Student: One residue stands out on CmpD, the ATP-binding protein of a bacterial bicarbonate transporter: a tryptophan in a loop, with a proline before it and an arginine after it. A nanobody is modelled against that site, and these are the starting sequences, each numbered straight along its chain.
Target, CmpD: MRMPNEQMIAVAAGTSDALVEVDRVSIQFPGSRGRGTVVAVEDVCVSIRRGEKFVLLGPSGCGKSTLLTAIGGFIPVSSGEIRVDGKAVTRPSMNRVLVFQDFAQLLPWRTVVNNVEWAIAKRWPKMGAKERAERACHYIERVGLGVQAQQYPNTLSGGQKQRCAIARAFAIQPEILLMDEPFGALDAINREKMQHELNRLWDAEDKRVTIAFVTHDVNEAVHLGHRVMVMSRGPGRLRALVDNPNVGSPPHDASALKLVDELRELLKDTP
Starting nanobody: DVQLVESGGGLVQPGGSLRLSCAASESILYPAPMAWYRQGPGEQRELVAVIIQGILIDYADSVKGRFTISRDNAKNMVYLLMSNLRPEDTAVYYCNRNGRAPWGQGTQVTVSS

Folding the sequences together gives this model.
């Protein structure tokens, strides 16, 4: 019964709603000791929709961080093209902001709120000081760091440091937020909390930011990603692209557990 | 492991300039924050300048307006241009990723009249 509208929506979503287009992309590096070439990513085609949380899932060393980094413009592609908002990506931009697993990404001589305010000032140099401070405080409150606003990073837990980094990234309204295993250094309880809070923060934005999220954790992929790209190893290739209706579902949810099992099987079939 | 090699230090008079260089052994510098630190005689190592994601830059107050950090991803290089140098800038300068071991040998900067 849902024939014409479903087909049109699928076509439009695949071509007109894409924010990121990865078009036959390969990425190569010189080998160790200058010997040969290491192919990290080979002939990948994929798109990311506007406002989507898109997960890159795969084993360690499969090229997922390399691809994420190339989407940000931090490394060049060897062949093919990456486009964001229809424009080729060749260099870094504040429109494409990266959040790392490493807690040392904060400015240690600035307070929590000053770390966020600093990024806002770089993004909008002409914004007035009052408006900038109000915006910084808004995002600090939204990640639950209001009490810590005047503290320095060295007084924060790892989870609090990561909350500050996320607030800083959201505060500058990038076109795409790139997250490279951002919760990988957290214990399981704090990781689950951060995933929940990321979903809540993303959902509360007036314009939902596009997120590309790298992980090797299948449960994390199912909890966060509207679509999950499974990458194979040696070199990294697109193995599967899976729709996930379970974003935000409880971990014990039967539909989410079924998808976890399906993704685990896909990972086992990688070379 | 990425090795970072600092160079460009030397003896300079107050008010002088130096350009420090940091060469990486691999081509993977650009995703990570890169920073310059310094350690004066009998002092703790302190952060001087940081460049995050190639475009977000901050400086310690003591060097603002005098020092400029930059990077060249094509050459795997990070630079620190130091101008209007003062005796208190005398230190061994280190290039580093996020304050992580291992540290390089550093490059000595000496400012004396």
């Amino acid at each position: 019964m849902r024939m014409p509208n479903e087909q049109m929506i699928a076509v439009a979503a695949g071509t007109s709603d894409a924010l990121v287009e990865v078009d036959r992309v390969s990425i190569q590096f010189p080998g160790s000791r200058g010997r040969g070439t290491v192919v990290a990513v080979e002939d990948v085609c994929v798109s990311i929709r506007r406002g989507e949380k898109f997960v890159l899932l795969g084993p360690s060393g499969c090229g997922k961080s390399t691809l994420l980094t190339a989407i940000g413009g931090f490394i060049p592609v060897s062949s093919g093209e990456i486009r964001v908002d229809g424009k080729a990506v060749t260099r870094p931009s504040m429109n494409r902001v990266l959040v790392f697993q490493d807690f040392a990404q904060l400015l240690p001589w600035r307070t929590v709120v000053n770390n966020v305010e600093w990024a806002i000032a770089k993004r909008w140099p002409k914004m007035g000081a009052k408006e900038r401070a109000e915006r910084a405080c808004h995002y600090i409150e939204r990640v639950g760091l209001g009490v810590q606003a005047q503290q320095y990073p060295n007084t924060l837990s790892g989870g609090q440091k990561q909350r500050c980094a996320i607030a800083r990234a959201f505060a500058i309204q990038p076109e795409i937020l790139l997250m490279d295993e951002p919760f990988g250094a957290l214990d399981a309880i704090n990781r689950e909390k951060m995933q929940h809070e990321l979903n809540r923060l993303w959902d509360a934005e007036d314009k939902r930011v596009t997120i590309a999220f790298v992980t090797h954790d299948v449960n994390e992929a199912v909890h966060l990603g509207h679509r999950v790209m499974v990458m194979s190893r040696g070199p990294g290739r697109l193995r599967a692209l899976v729709d996930n209706p379970n974003v935000g579902s409880p971990p014990h949810d039967a539909s989410a557990l079924k998808l976890v099992d399906e993704l685990r099987e896909l990972l086992k079939d990688t070379p | 492991d990425v090795q970072l090699v600092e160079s460009g230090g030397g003896l300079v008079q107050p008010g002088g300039s130096l350009r420090l260089s940091c060469a990486a052994s691999e081509s993977i510098l650009y995703p990570a924050p890169m920073a310059w630190y310094r350690q004066g005689p009998g002092e703790q190592r302190e952060l001087v300048a940081v460049i995050i994601q190639g475009i977000l830059i901050d400086y310690a107050d003591s060097v603002k307006g005098r020092f400029t950090i930059s990077r060249d991803n094509a050459k795997n290089m990070v630079y620190l241009l130091m101008s209007n140098l003062r005796p208190e800038d005398t230190a061994v300068y280190y290039c580093n990723r996020n304050g992580r071991a291992p540290w390089g040998q550093g490059t000595q900067v000496t400012v004396s009249s």
What does it do with that tryptophan?

Tutor: That is the target's Trp109, and the binder surrounds it with Leu47, Val50 and Asp58. Asp58 also forms a salt bridge with the target's Arg110. Nearby, the binder's CDR1 and CDR2 cover a greasy stretch of the target that includes Phe74, Leu98 and Phe100, while Arg100 in CDR3 pairs with the target's Asp102. Every structure and every binding effect we discuss is computed, not measured in a laboratory.

Student: Let me start in CDR1, where the binder's Ala32 only grazes the target's Phe100. What does A32Y do?

Tutor: Predicted affinity is unchanged, so the starting design remains the working design. Tyr32 now rests against the target's Phe100, as one would expect of a larger aromatic side chain, but that added contact seems to bring no net gain by itself.

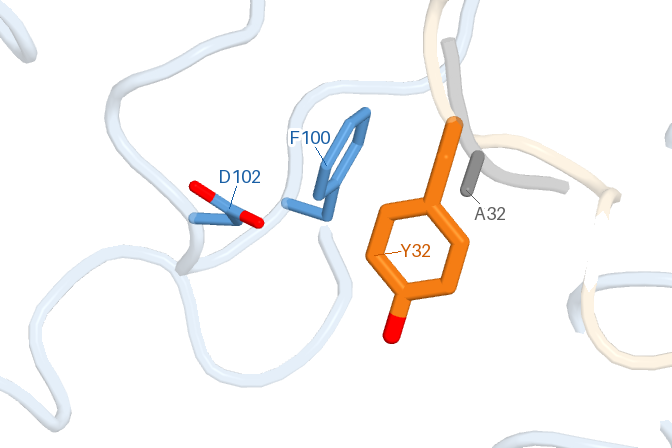
A32Y in close-up, with the old side chain gray, the new one orange, and the target's Phe100 and Asp102 blue. Only one of the repeated predictions is pictured each time, with dashes for its possible hydrogen bonds; the text counts only contacts that most of the models share.

Student: The next variant is P31L + I52V. The binder's Pro31 touches the target's Leu98 and Phe100, and its Ile52 in CDR2 touches Leu107 and Trp118. Does trimming one and enlarging the other matter?

Tutor: There is no predicted change in affinity, and neither edit is kept. Leu31 loses Leu98 and only skims Phe100; Val52 keeps Trp118 but loses Leu107. Meanwhile the binder's Arg97 gains a salt bridge with the target's Asp102, which may offset those losses.

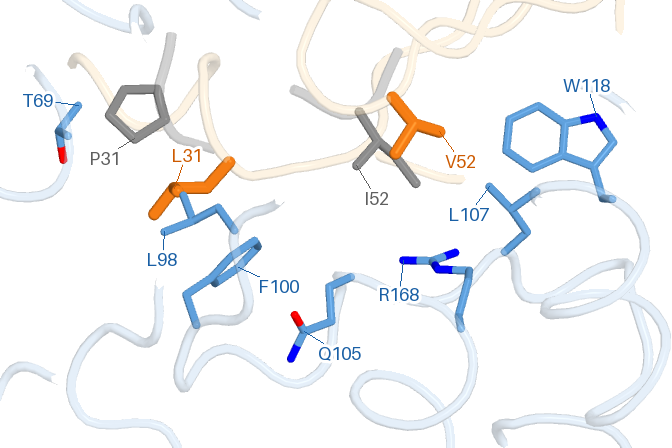
P31L and I52V in close-up, with target residues including Leu98, Phe100, Leu107 and Trp118.

Student: What about L29M, at a CDR1 position with no steady contact to the target?

Tutor: Predicted affinity stays level, and the working design stands. Met29 has no steady target contact either. Both side chains are nonpolar and similar in size, so a small effect is unsurprising.

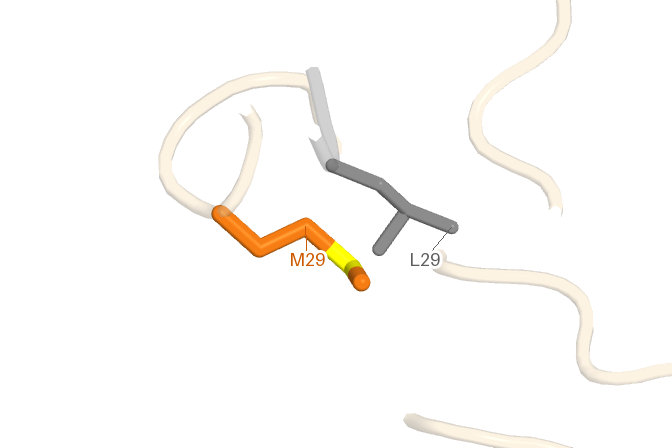
L29M in close-up, with no target residue near enough to be drawn.

Student: Now two CDR2 positions at once, I55Q + D58N. The binder's Ile55 packs against the target's Pro92, Ser93 and Met94. Asp58 touches Leu107, Trp109 and Trp118, with a hydrogen bond to Trp109 and the salt bridge to Arg110.

Tutor: Predicted affinity is far lower, so the variant is dropped. The model gives no reliable placement for either new side chain, so their new contacts can't be read. Asparagine has no charge to pair with Arg110, which may contribute, but this variant can't divide the blame between the two edits.

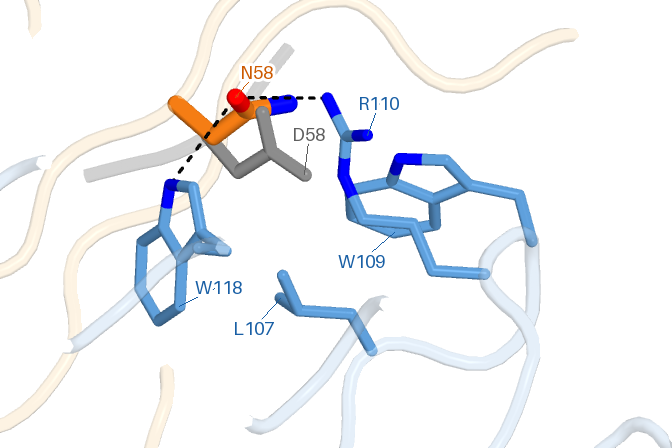
D58N in close-up, with the target's Leu107, Trp109, Arg110 and Trp118.

Student: Then Q53T + I55M. The binder's Gln53 packs on the target's Phe74 and Leu98 and hydrogen-bonds to the backbone of Leu98. Can a shorter side chain there be tolerated?

Tutor: In this pairing, apparently yes: predicted affinity holds steady, though the working design isn't replaced. Thr53 keeps Phe74 but loses both interactions with Leu98, and Met55 keeps only Met94. The binder's Ala60 gains Trp109, while Val50 loses it, Ile52 loses Trp118 and Leu56 loses Lys122. With more contacts lost than gained, the list doesn't explain the level result.

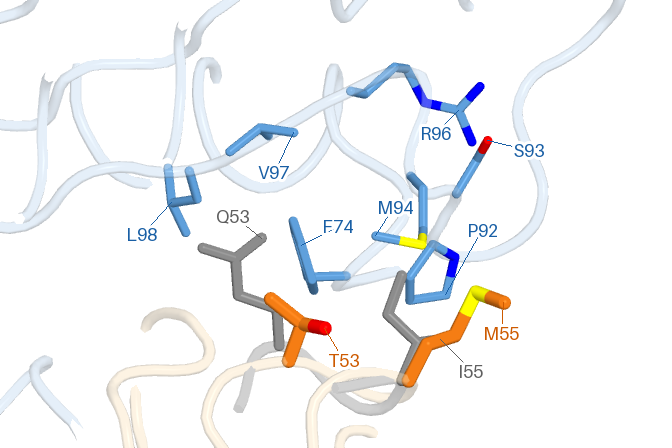
Q53T and I55M in close-up, with target residues including Phe74, Pro92, Met94 and Leu98.

Student: A32Y returns, now with a CDR3 edit: A32Y + N98Y. The binder's Asn98 scarcely reaches the target's Ala104.

Tutor: Predicted affinity is higher, and both edits carry forward into the working design. Tyr32 again packs on Phe100. Tyr98 covers the target's Ala104, Gln105 and Leu106 and hydrogen-bonds to the backbone of Leu106. Since A32Y alone changed nothing, the gain probably depends on the larger, aromatic Tyr98, either alone or together with Tyr32.

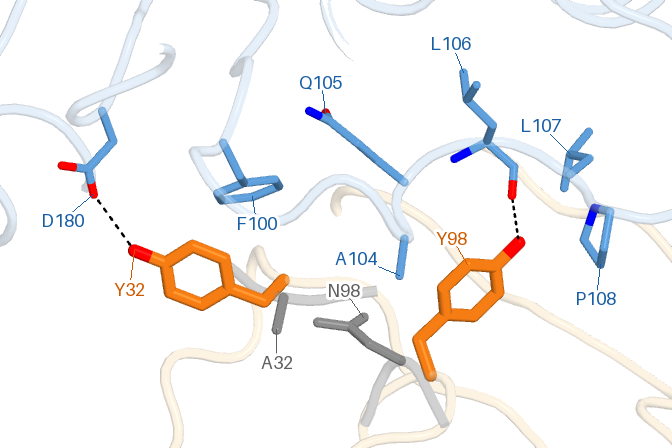
A32Y and N98Y in close-up, with target residues including Phe100, Ala104, Gln105 and Leu106.

Student: Does L29M behave differently on this new background?

Tutor: It makes no predicted difference to affinity, and Leu29 stays. Position 29 still has no steady target contact. The binder's Val50 loses its contact with Trp109, evidently without a net cost in the prediction.

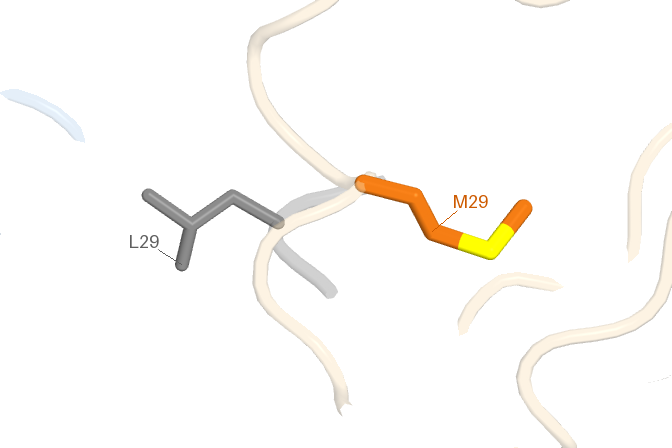
L29M on the new background in close-up, with no target residue near enough to be drawn.

Student: M34D puts a negative charge at the end of CDR1, where the binder's Met34 has no steady contact with the target. What follows?

Tutor: Higher predicted affinity, so Asp34 joins the working design. The contacts don't say why: Asp34 has no steady target contact, and Tyr98 even loses its hydrogen bond to the backbone of Leu106 in this model. Any benefit would have to be indirect.

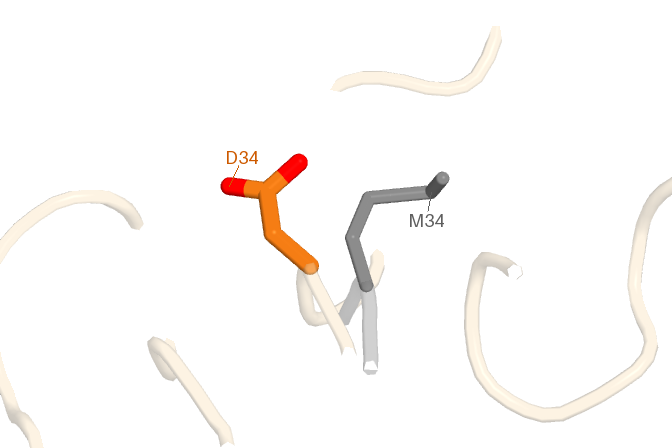
M34D in close-up, with no target residue near enough to be drawn.

Student: Can we see D58N without a partner edit?

Tutor: Yes, and predicted affinity is far lower, so Asp58 stays. Asn58 still packs on the target's Leu107, Trp109 and Trp118 and still hydrogen-bonds to Trp109. What disappears is the salt bridge with Arg110. The binder's Leu29 gains Ile75, and Tyr30 gains a hydrogen bond to Asp180 while losing Phe74. The likely reason for the drop is the missing negative charge opposite Arg110.

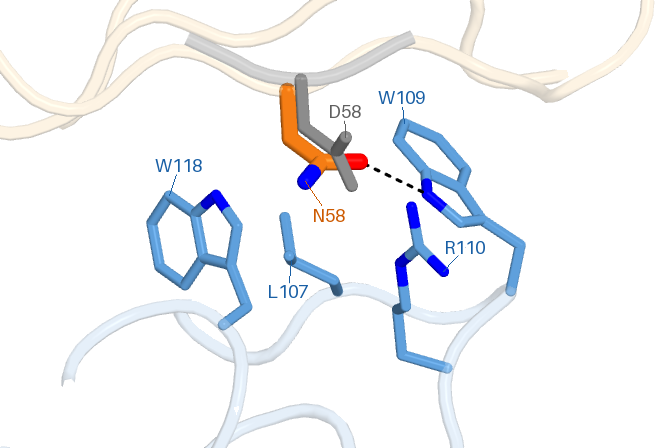
D58N alone in close-up, with the target's Leu107, Trp109, Arg110 and Trp118.

Student: Next is Q53H + L56H. The binder's Leu56 lies against the target's Met94, Trp118 and Lys122. Would histidine serve at both places?

Tutor: Predicted affinity is far lower, and neither histidine is kept. His53 holds Phe74 but loses Leu98, including the backbone hydrogen bond. His56 retains all three of its neighbours. Elsewhere, the binder's Pro31 gains Thr69, Tyr30 loses Phe74, and the backbone of Ile57 loses its hydrogen bond to Lys122. Histidine's greater polarity may suit Leu56's largely greasy surroundings poorly, but the two edits aren't separated.

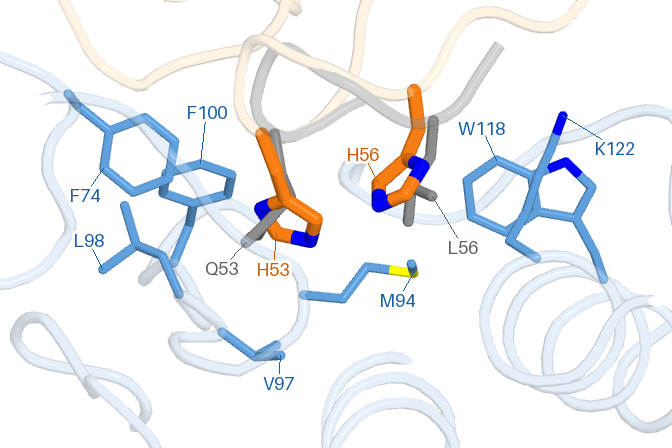
Q53H and L56H in close-up, with target residues including Phe74, Met94, Leu98 and Lys122.

Student: And L29M once more, now that Asp34 is in place?

Tutor: Predicted affinity doesn't move, and the working design is kept. Met29 lightly grazes the target's Phe74 and Ile75, while the binder's Tyr30 loses Phe74. Such faint new contact plausibly adds little.

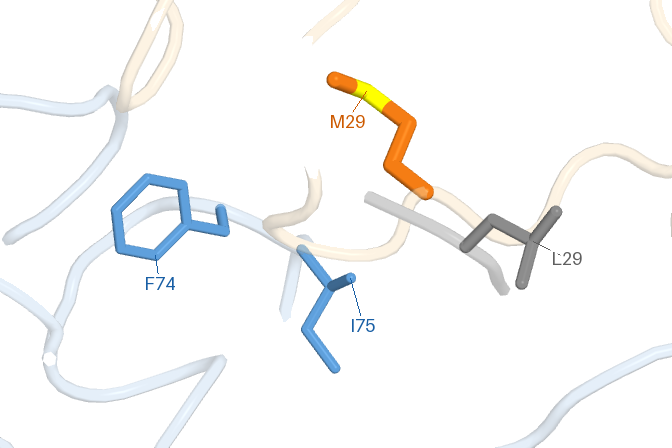
L29M with Asp34 present in close-up, with the target's Phe74 and Ile75.

Student: G54L gives CDR2 a side chain where the binder's Gly54 only brushes the target's Pro92. Is there room for it?

Tutor: It seems so: predicted affinity is higher, and Leu54 is carried forward. It packs on the target's Phe74 and Pro92, a sensible place for a nonpolar side chain. The binder's Leu29 also gains Phe29, and Tyr30 trades Phe74 for Leu98 and Phe100. Arg100 no longer packs on Asp102, though their salt bridge remains.

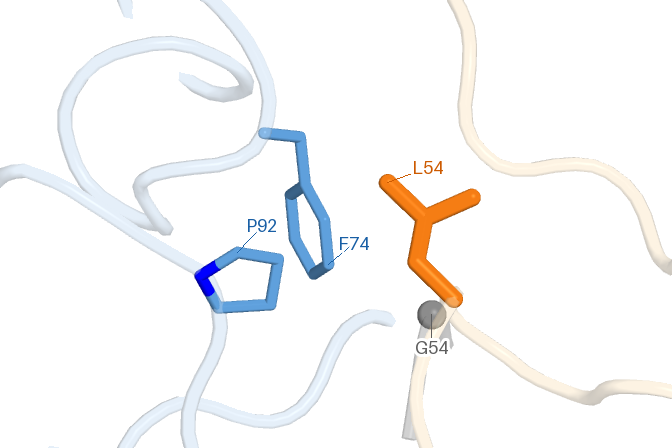
G54L in close-up, with the target's Phe74 and Pro92.

Student: L56R + R100W swaps a greasy residue for a charged one in CDR2 and does the reverse in CDR3. The binder's Arg100 has its salt bridge with the target's Asp102 and a hydrogen bond to the backbone of Ala104.

Tutor: Predicted affinity is far lower, and the working design stands. Neither new side chain is placed with confidence. Charge offers a tentative reason: Arg56 would sit near the target's positive Lys122, and Trp100 can't form a salt bridge with Asp102. Which edit costs more is unknown.

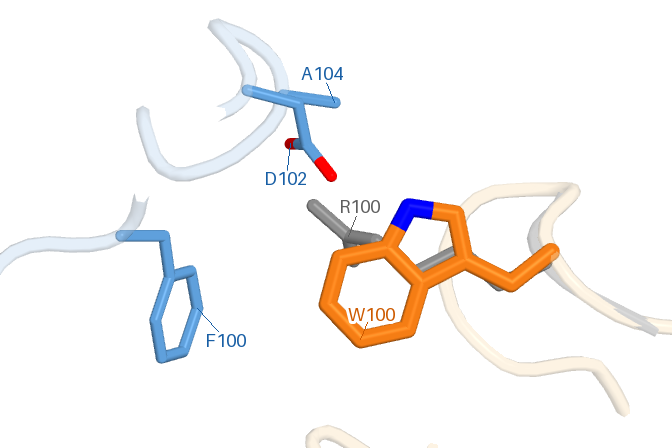
R100W in close-up, with the target's Phe100, Asp102 and Ala104.

Student: P33V changes a CDR1 proline that packs on the target's Phe100. Is another small nonpolar residue good enough?

Tutor: Predicted affinity is lower, so Pro33 remains. Val33 keeps Phe100 and even adds Ala104, but its neighbours rearrange. Tyr30 loses Leu98, Phe100 and its hydrogen bond to Asp180, picking up Ser65; Pro31 gains Ile75, and Tyr32 gains a hydrogen bond to Thr69. The losses at Tyr30 may outweigh the gains.

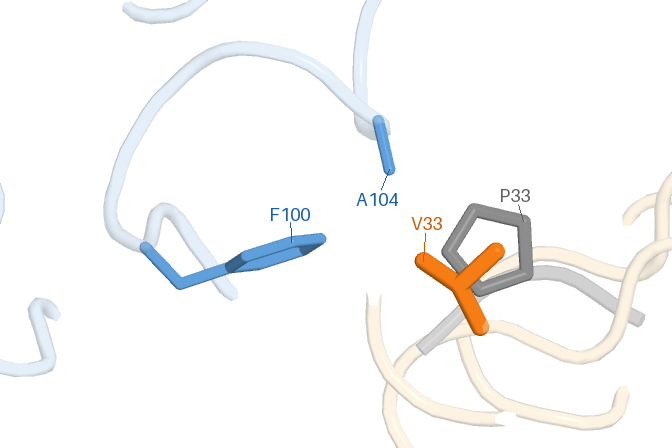
P33V in close-up, with the target's Phe100 and Ala104.

Student: Does position 98 need a tyrosine, or would any bulky nonpolar residue do? Take Y98L.

Tutor: Predicted affinity is lower, and Tyr98 stays. Leu98 in the binder only grazes the target's Ala104, losing Gln105 and the hydrogen bond to the backbone of Leu106. Arg100 also loses its hydrogen bond to the backbone of Ala104, though it packs on Asp102 again. Leucine is smaller and can't hydrogen-bond through its side chain, which probably explains the drop.

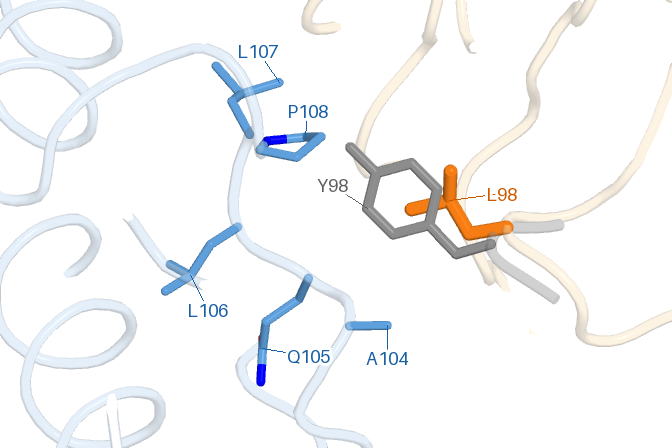
Y98L in close-up, with target residues including Ala104, Gln105 and Leu106.

Student: So where does the working design end up?

Tutor: It carries A32Y + M34D + G54L + N98Y, and its predicted affinity is far higher than the starting design's.
Final nanobody: DVQLVESGGGLVQPGGSLRLSCAASESILYPYPDAWYRQGPGEQRELVAVIIQLILIDYADSVKGRFTISRDNAKNMVYLLMSNLRPEDTAVYYCNRYGRAPWGQGTQVTVSS

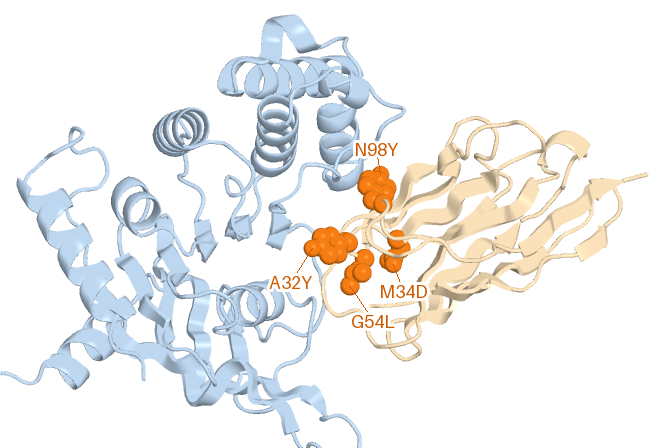
The whole final complex, target pale blue and binder pale orange, with the side chains that differ from the start as orange spheres.

Student: What, then, does this target want from a binder?

Tutor: The predictions most clearly favor a negative charge at binder position 58, facing the target's Arg110 beside Trp109; asparagine keeps the other contacts there and still fares far worse. They favor tyrosine at 98, against the target's Ala104 to Leu106, over both leucine and, with some doubt because A32Y came along, asparagine. At 54 they favor a nonpolar side chain such as leucine against Phe74 and Pro92, and at 33 proline over valine.

Leucine at 56 and arginine at 100 look worth keeping, near Lys122 and Asp102 respectively, but their replacements were only tried in company. Asp34 helps in the model for reasons the contacts don't show. Position 29 accepts leucine or methionine alike, and the paired edits at 31 and 52, and at 53 and 55, leave room for modest nonpolar or shorter replacements. Above all, the predictions advise against giving up the charge opposite Arg110, and they urge caution about putting polar or positive side chains at 56.